# Side-chain replacements in a minibinder against BetI

## The starting design

The target is the transcriptional regulator BetI from Mycobacteriales, and the binder is a helical miniprotein of 86 residues. All structures and outcomes here are computed rather than measured, and real binding may differ.

Target sequence: MSESSTPADLLERRRPGLRERKKQQTRERIIDVALELCDAQGFDATTVEQIADAADVSPRTVNRYFESKEEIVIAPIEVWGQAMAEYLRAQPPHDNELQAMLDGFLALTDRIIEADEPVPFRWFQQMQNIIRGSAAVRARSLDAGEHKTQQMCDVLAERIGQPADSLPVRLLLGTWHTIMRVGTEVEAVDGNCATSARGMADAVVAAYREFLRICGNVCVSSPTSDSDPSAR

Starting binder sequence: SNQAMIELYESIYDSVLDIVLRVDYDYDEEDRQKGLDELDGKIDEKVDEYAKAVGLSEEEKEALLAQLRKEYREAFLELLEEFKDD

Predicted complex (target, then binder):
Amino acid sequence: MSESSTPADLLERRRPGLRERKKQQTRERIIDVALELCDAQGFDATTVEQIADAADVSPRTVNRYFESKEEIVIAPIEVWGQAMAEYLRAQPPHDNELQAMLDGFLALTDRIIEADEPVPFRWFQQMQNIIRGSAAVRARSLDAGEHKTQQMCDVLAERIGQPADSLPVRLLLGTWHTIMRVGTEVEAVDGNCATSARGMADAVVAAYREFLRICGNVCVSSPTSDSDPSAR
Amino acid sequence: SNQAMIELYESIYDSVLDIVLRVDYDYDEEDRQKGLDELDGKIDEKVDEYAKAVGLSEEEKEALLAQLRKEYREAFLELLEEFKDD
């Protein structure tokens, strides 16, 4: 391992990537304190100024990273989407891309259980609590699940050979996000709140299995012996 | 040895980076001074450990401390200024 002999030499050796690491650490600190404050005192009662003060940054810094308070609270959705995209990009093609996404979700869950990575499970618990308590945050989380996971769109497009804005890519991603959301919401309603990453994973697997069962019962009864080739 | 000194330099630089990563890029003079004070404390702690481990005289320890404070303070301030308007 190369050894530097002066502070200036050490600085130069360690400088690559420092700017991006600072951005990421500041962003994560803002998310962490925002989730804690919103979960403890409510979304509406929490101000950007309170978040900035708790993160030891100015309100200008918070606004530099996030366009709204809602965006801070739902940021874990984007972080998870990035991690999913990275996982899927490394996997071989799959006949069933929804299954591939479930496999990726389970692999990420294992990482959270083992190492609390890419982010602590507590962030998802706090976000879910806040969503349940705020219609505004819930509405934003639905929009983010469908429109703010560009990395997932890109990797799915590459995997299935379709444009990122195509109907197949949009349906795959939208269906996956619905399965995730409904699974976690059903667990909470049944009094079996996700108190662990394993519990959340089990709820999502159950929702996926129910989706498959429903799809087996929902058959299009339209005429399949079309004499009109234009009926696409 | 040279290896022990290199490890000291690396350890102090880790402290510089940890502090720089926490200081708001929209920092004011109070924030900057707080970071410098924390850095001084880390340098003092690590120089004390090194001096005990290698057996420095009090004079040698104080000379090393003065040198490292000067050099690492300069590095710290340079990094803060570099990131201020990113």

The binder's first and third helices lie along a target helix that carries Leu10, Leu11 and Leu18 among many basic residues. Binder residues Tyr13, Leu17, Leu21, Leu79 and Phe83 cover these leucines, while Glu10, Asp14, Glu82 and Asp86 pair with nearby target arginines. The binder's loop from Asp24 to Asp26 reaches a second patch around target Ser58, Arg60 and Thr61.

Each candidate is made from, and compared with, the best design so far, called the parent. Replacements always refer to the binder.

## Ile6→Val, Leu17→Trp and Asp86→Gln

One would expect this candidate to bind more weakly than the parent. It cannot be placed reliably on the target. In the parent, Ile6 has no steady contact, Leu17 rests against target Arg14 and Leu18, and Asp86 pairs with target Arg19. Crowding by tryptophan or loss of the acidic side chain could be responsible.

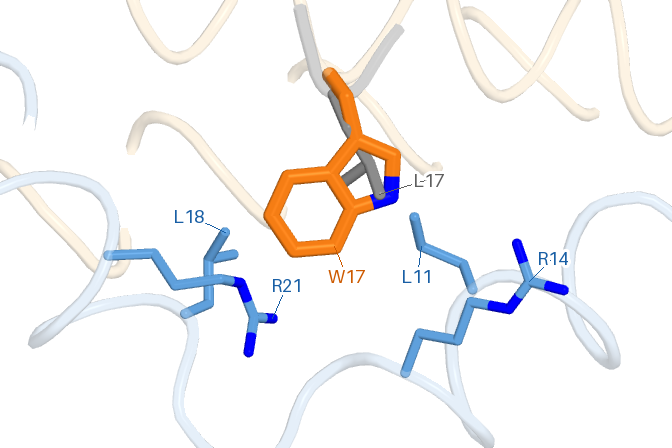
Leu17→Trp near target Arg14 and Leu18, with the old side chain gray, the new one orange and target residues blue. Throughout, dashed lines are the polar contacts of just the one model drawn; the description keeps to bonds found in a majority of the models.

## Gln3→Glu and Phe83→Val

Given these replacements, the candidate is expected to fall short of the parent in binding. No dependable complex emerges. Gln3 has no steady partner, whereas Phe83, late in the third helix, covers target Leu18, Arg19 and Lys22. Valine may give up that packing without offering anything in exchange.

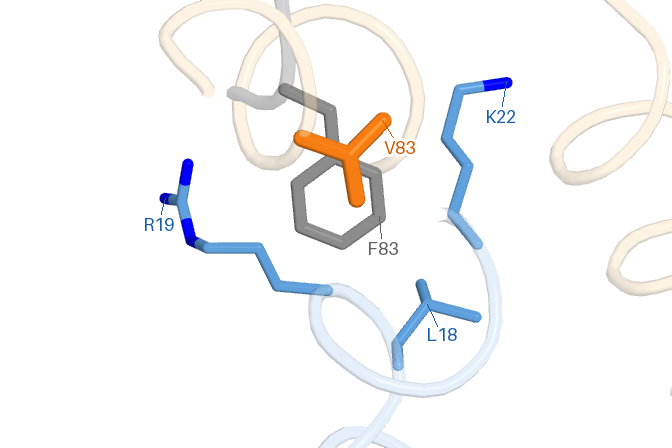
Phe83→Val beside target Leu18, Arg19 and Lys22.

## Leu17→Val and Asp86→Ser

The predicted interaction is essentially unaffected, and the parent is retained. Val17 only grazes target Leu18 and Arg21, while Ser86 trades a salt bridge for hydrogen bonds to target Arg19 and, through its backbone, Arg64. Binder Glu10 loses target Arg13, but binder Glu78 gains target Arg15, so the changes may cancel.

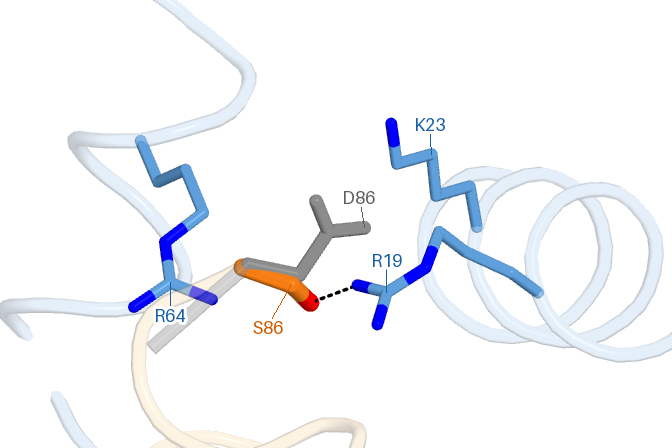
Asp86→Ser beside target Arg19, Lys23 and Arg64.

## Leu17→Ile and Leu21→Lys

This pair is predicted to leave the binder less able to bind. Its placement is uncertain. The parent's Leu21, near the end of the first helix, lies among target Leu18, Arg21, Lys22 and Gln25, where another positive charge is plausibly repelled. Isoleucine's different branching may also contribute.

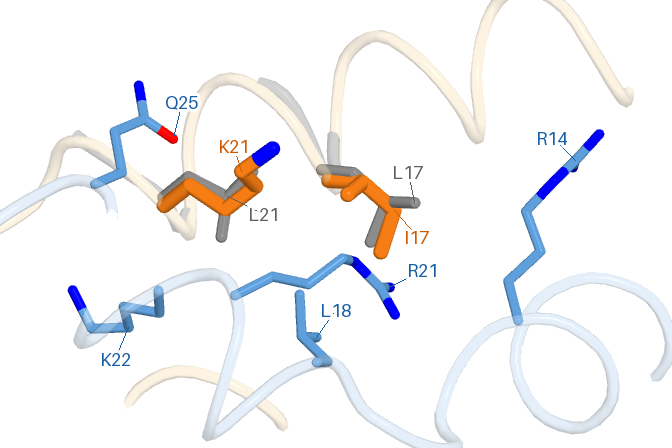
Leu21→Lys and Leu17→Ile near target Arg14, Leu18, Arg21 and Lys22.

## Tyr13→Phe and Tyr25→Pro

With these replacements, the binder is modelled to bind more readily. Phe13 loses tyrosine's hydrogen bond but still packs against target Leu10, Leu11 and Arg14. Pro25 keeps target Lys22 and exchanges target Tyr65 for Thr26 and Thr61, perhaps also stiffening the loop. Binder Glu78 gains target Leu11 and Arg15, and binder Asp85 meets target Arg64. The contributions cannot be separated, and both replacements pass into the new parent.

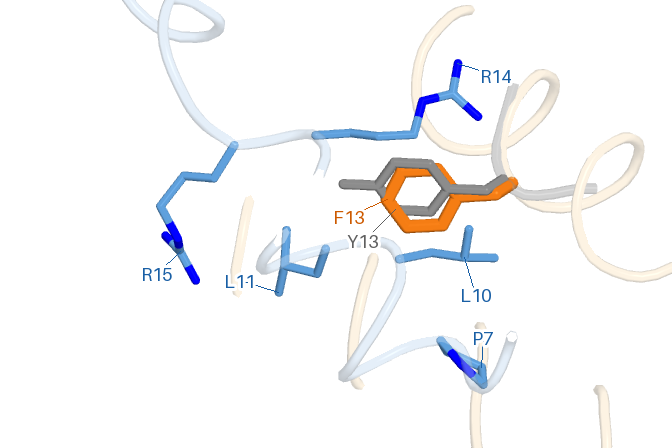
Tyr13→Phe among target Leu10, Leu11 and Arg14.

## Asp26→Leu, Tyr72→Leu and Glu82→Gly

These replacements greatly loosen the binder's predicted grip. No reliable arrangement remains. In the parent, Asp26 engages target Ser58 and Arg60, Tyr72 rests on target Pro7, and Glu82 pairs with target Arg15. Removing these acids and the aromatic ring probably weakens several regions at once.

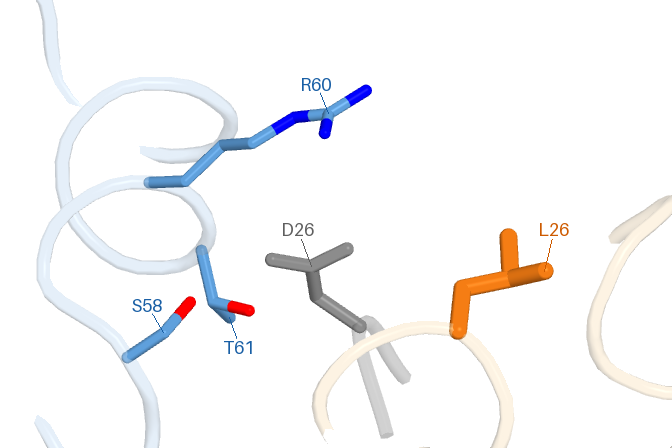
Asp26→Leu, overlaid on the parent's pose, near target Ser58, Arg60 and Thr61.

## Leu79→Phe and Glu82→Gly

One would expect far weaker binding from this candidate. Its position on the target is unresolved. Phenylalanine may fit poorly where Leu79 meets target Leu11 and Leu18, while glycine removes the side chain facing target Arg15 and could destabilize the third helix.

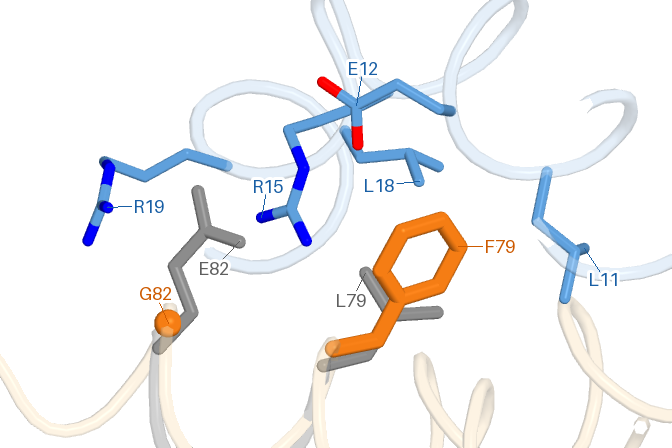
Leu79→Phe and Glu82→Gly near target Leu11, Arg15 and Leu18.

## Glu10→Asp and Leu79→Tyr

This candidate is expected to fall far short of the parent in binding. The shorter Asp10 loses the salt bridges to target Arg13 and Arg14. Tyr79 still contacts target Leu11 and Leu18, but neighbouring Glu78 releases target Leu11 and Arg15, suggesting that the ring may disturb local packing.

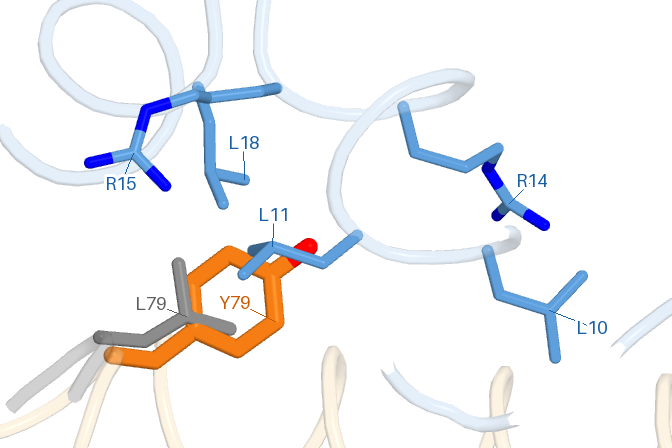
Leu79→Tyr beside target Leu11, Arg15 and Leu18.

## Leu21→Glu, Arg22→Leu and Phe83→Leu

The computed interaction suffers severely. Glu21 makes backbone hydrogen bonds but no longer packs against target Arg21 and Lys22. Leu22 rests on target Arg29 in place of a backbone hydrogen bond, and Leu83 keeps phenylalanine's partners. Binder position 21 may need nonpolar surface more than complementary charge, since arginine and lysine have long hydrocarbon stems.

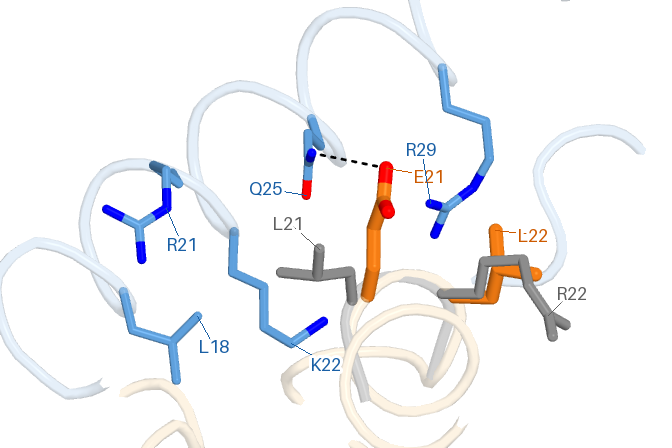
Leu21→Glu and Arg22→Leu near target Arg21, Lys22, Gln25 and Arg29.

## Arg22→Glu, Glu82→Asp and Asp85→Glu

These replacements are predicted to leave the binder much less able to bind. They reverse a charge near target Arg29 and alter the reach of the acids facing target Arg15 and Arg64. Without a trustworthy complex the cause stays open, but extra negative charge is apparently not enough against this basic surface.

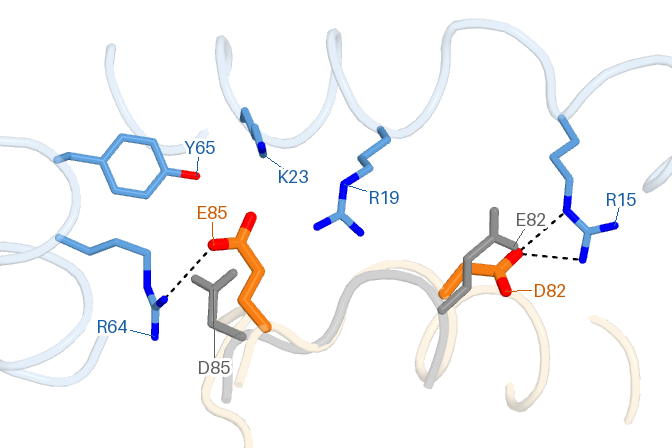
Asp85→Glu and Glu82→Asp near target Arg15, Arg19 and Arg64.

## Tyr9→Lys and Phe83→Lys

Carrying these lysines, the binder is modelled to bind far less readily. It finds no well-defined placement. The parent's Tyr9 touches target Ser5, and its Phe83 lies against target Leu18, Arg19 and Lys22. Lys83 would bring positive charge to an already positive site.

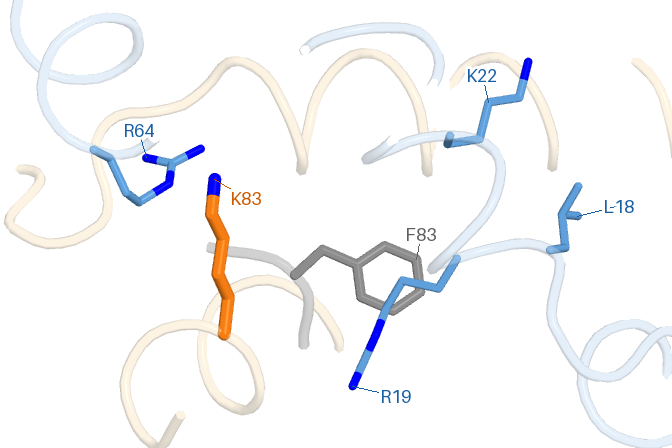
Phe83→Lys beside target Leu18, Arg19 and Lys22.

## Leu21→Ser and Arg22→Tyr

Altered in this way, the binder has a much looser predicted grip. The complex is too uncertain to interpret, but serine is probably too small and polar to reproduce leucine's packing against target Arg21, Lys22 and Gln25. Tyrosine near target Arg29 may add to the cost.

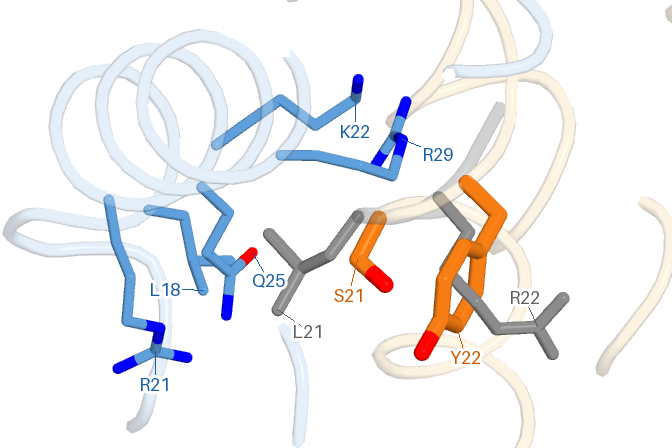
Leu21→Ser and Arg22→Tyr near target Arg21, Lys22, Gln25 and Arg29.

## Tyr9→Asn and Ala75→Ile

One would expect this candidate to bind more tightly than the parent. Ala75, in the third helix, hardly reaches target Pro7, whereas isoleucine packs against both Pro7 and Leu11, plausibly extending the hydrophobic interface. Asn9 only brushes the target, and binder Ile6 takes up target Ser5. The gain comes although binder Glu10 loses its salt bridges. Both replacements are carried forward.

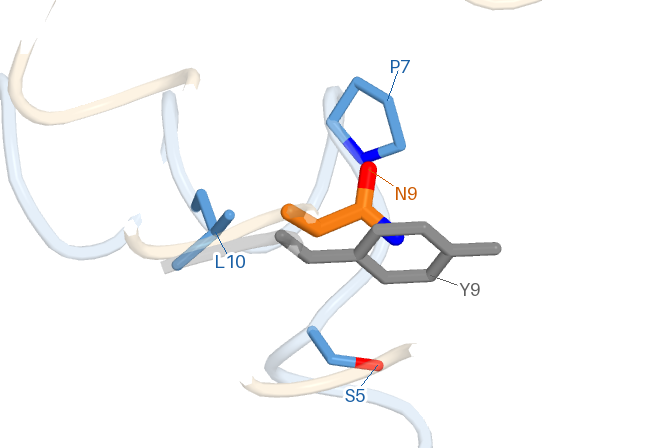
Tyr9→Asn near target Ser5, Pro7 and Leu10.

## Glu10→Trp, Asp24→Met and Tyr72→Glu

Given these replacements, binding is expected to fall far below the parent's. No convincing complex forms. Methionine cannot reproduce the hydrogen bonds from Asp24 to target Thr61 and the Ser58 backbone, and Glu72 removes the ring against target Pro7. Tryptophan also adds bulk near target Leu10.

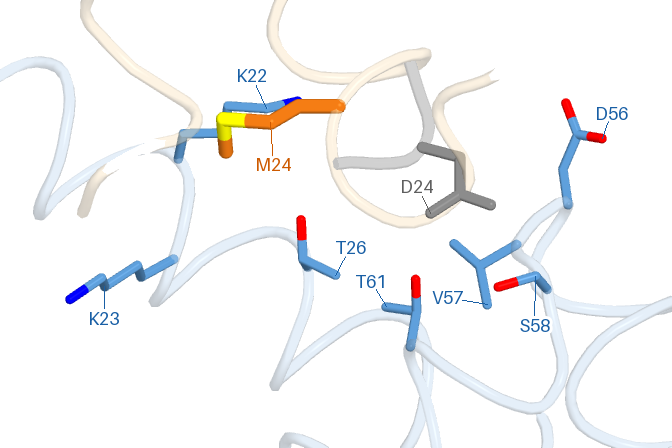
Asp24→Met, overlaid on the parent's pose, near target Val57, Ser58 and Thr61.

## Asn9→Phe and Phe13→Tyr

The modelled interaction suffers greatly. Yet Phe9 packs against target Ser5 and Pro7, Tyr13 keeps target Leu10, Leu11 and Arg14, and binder Glu10 regains its salt bridges. The contacts do not explain the loss, though burying a hydroxyl among leucines might be costly.

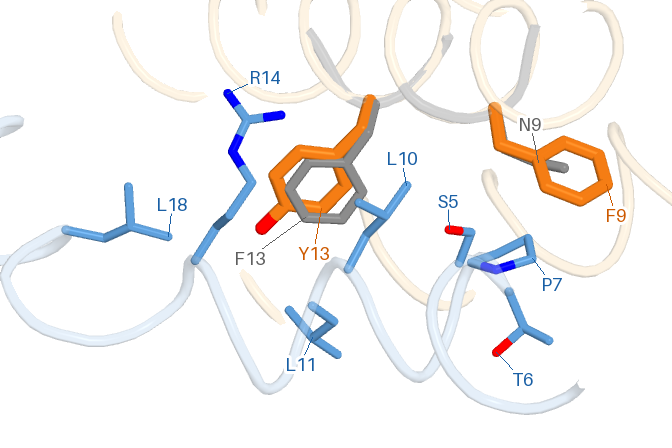
Phe13→Tyr and Asn9→Phe near target Ser5, Pro7, Leu10 and Leu11.

## Phe13→Tyr, Leu21→Asp and Asp85→Asn

This combination is predicted to leave the binder far less able to bind. Asp21 forms a salt bridge with target Arg21 but gives up packing against that residue and Lys22. Tyr13 keeps the same partners, and Asn85 trades a salt bridge for hydrogen bonds to target Thr61 and Arg64. The new polar contacts seem insufficient compensation.

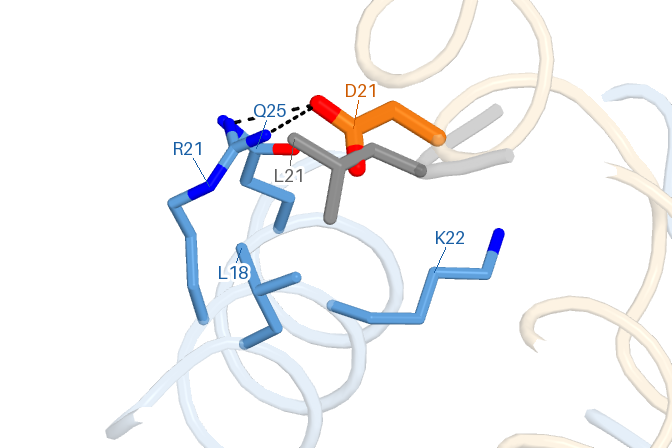
Leu21→Asp among target Leu18, Arg21, Lys22 and Gln25.

## Asn9→Glu and Glu82→Asp

So modified, the binder is computed to bind much less readily. Glu9 remains marginal, and Asp82 preserves the bonds to target Arg15 and Arg19. Binder Ile6 loses target Ser5, while binder Glu10 regains target Arg13. These small shifts leave so large a decline unexplained.

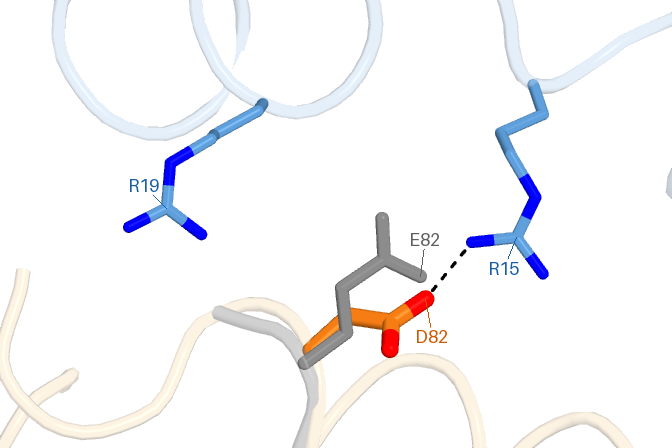
Glu82→Asp beside target Arg15 and Arg19.

## Glu82→Phe, Phe83→Thr and Lys84→Arg

These replacements tighten the binder's predicted grip. Phe82 packs against target Arg15 instead of forming a salt bridge, possibly gaining a cation–π interaction. Thr83 still touches target Leu18 and Lys22 and adds a hydrogen bond to the lysine, which valine's side chain could not supply. Arg84 only skims target Arg19. All three are kept, with the credit unassigned.

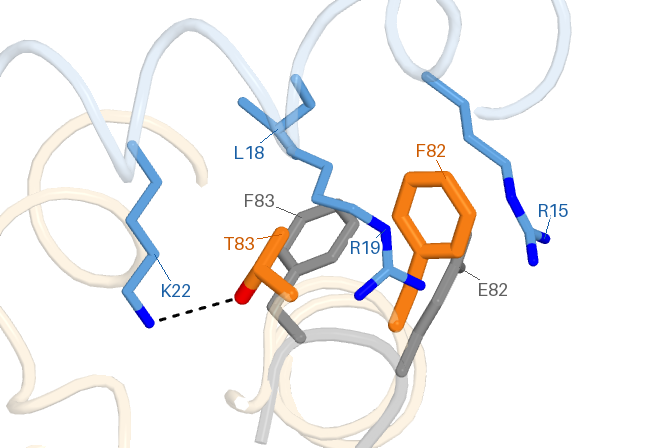
Phe83→Thr and Glu82→Phe near target Arg15, Leu18, Arg19 and Lys22.

## The resulting design and its interface

The best design combines Tyr9→Asn, Tyr13→Phe, Tyr25→Pro, Ala75→Ile, Glu82→Phe, Phe83→Thr and Lys84→Arg. It is predicted to bind far better than the start, with a confidently modelled interface.

Final binder sequence: SNQAMIELNESIFDSVLDIVLRVDPDYDEEDRQKGLDELDGKIDEKVDEYAKAVGLSEEEKEALLAQLRKEYREIFLELLEFTRDD

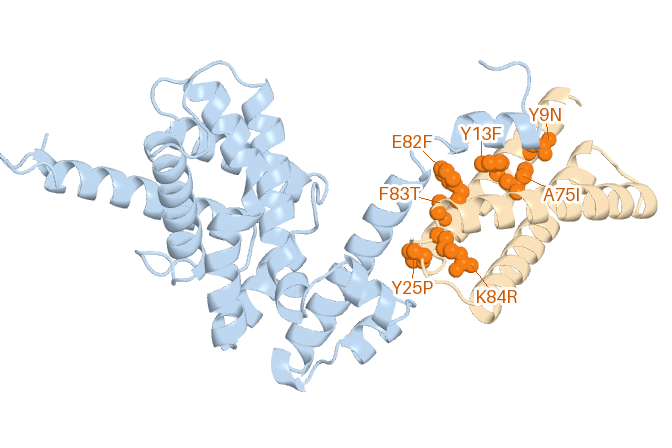
The final complex, with the target pale blue, the binder pale orange and side chains that differ from the start as orange spheres.

Because every candidate combines replacements, preferences at single positions remain inferences. The predictions favor a continuous nonpolar face over target Pro7, Leu10, Leu11 and Leu18, supplied by binder Phe13, Leu17, Leu21, Tyr72, Ile75 and Leu79. In the binder's loop, they favor proline flanked by Asp24 and Asp26, which bond to target Ser58, Arg60 and Thr61. The target's basic residues take varied partners: binder Asp14 and Glu78 pair with target Arg14 and Arg15, an aromatic ring at binder position 82 lies against target Arg15, and a small hydroxyl-bearing residue at binder position 83 meets target Lys22.

The predictions disfavor candidates with charged or small polar residues at binder position 21, aromatic rings at 79, glycine or aspartate at 82, lysine or aliphatic residues at 83, tyrosine restored at 13, or nonpolar substitutes for Asp24 and Asp26. Despite its positive charge, this surface appears to reward close packing more than additional salt bridges.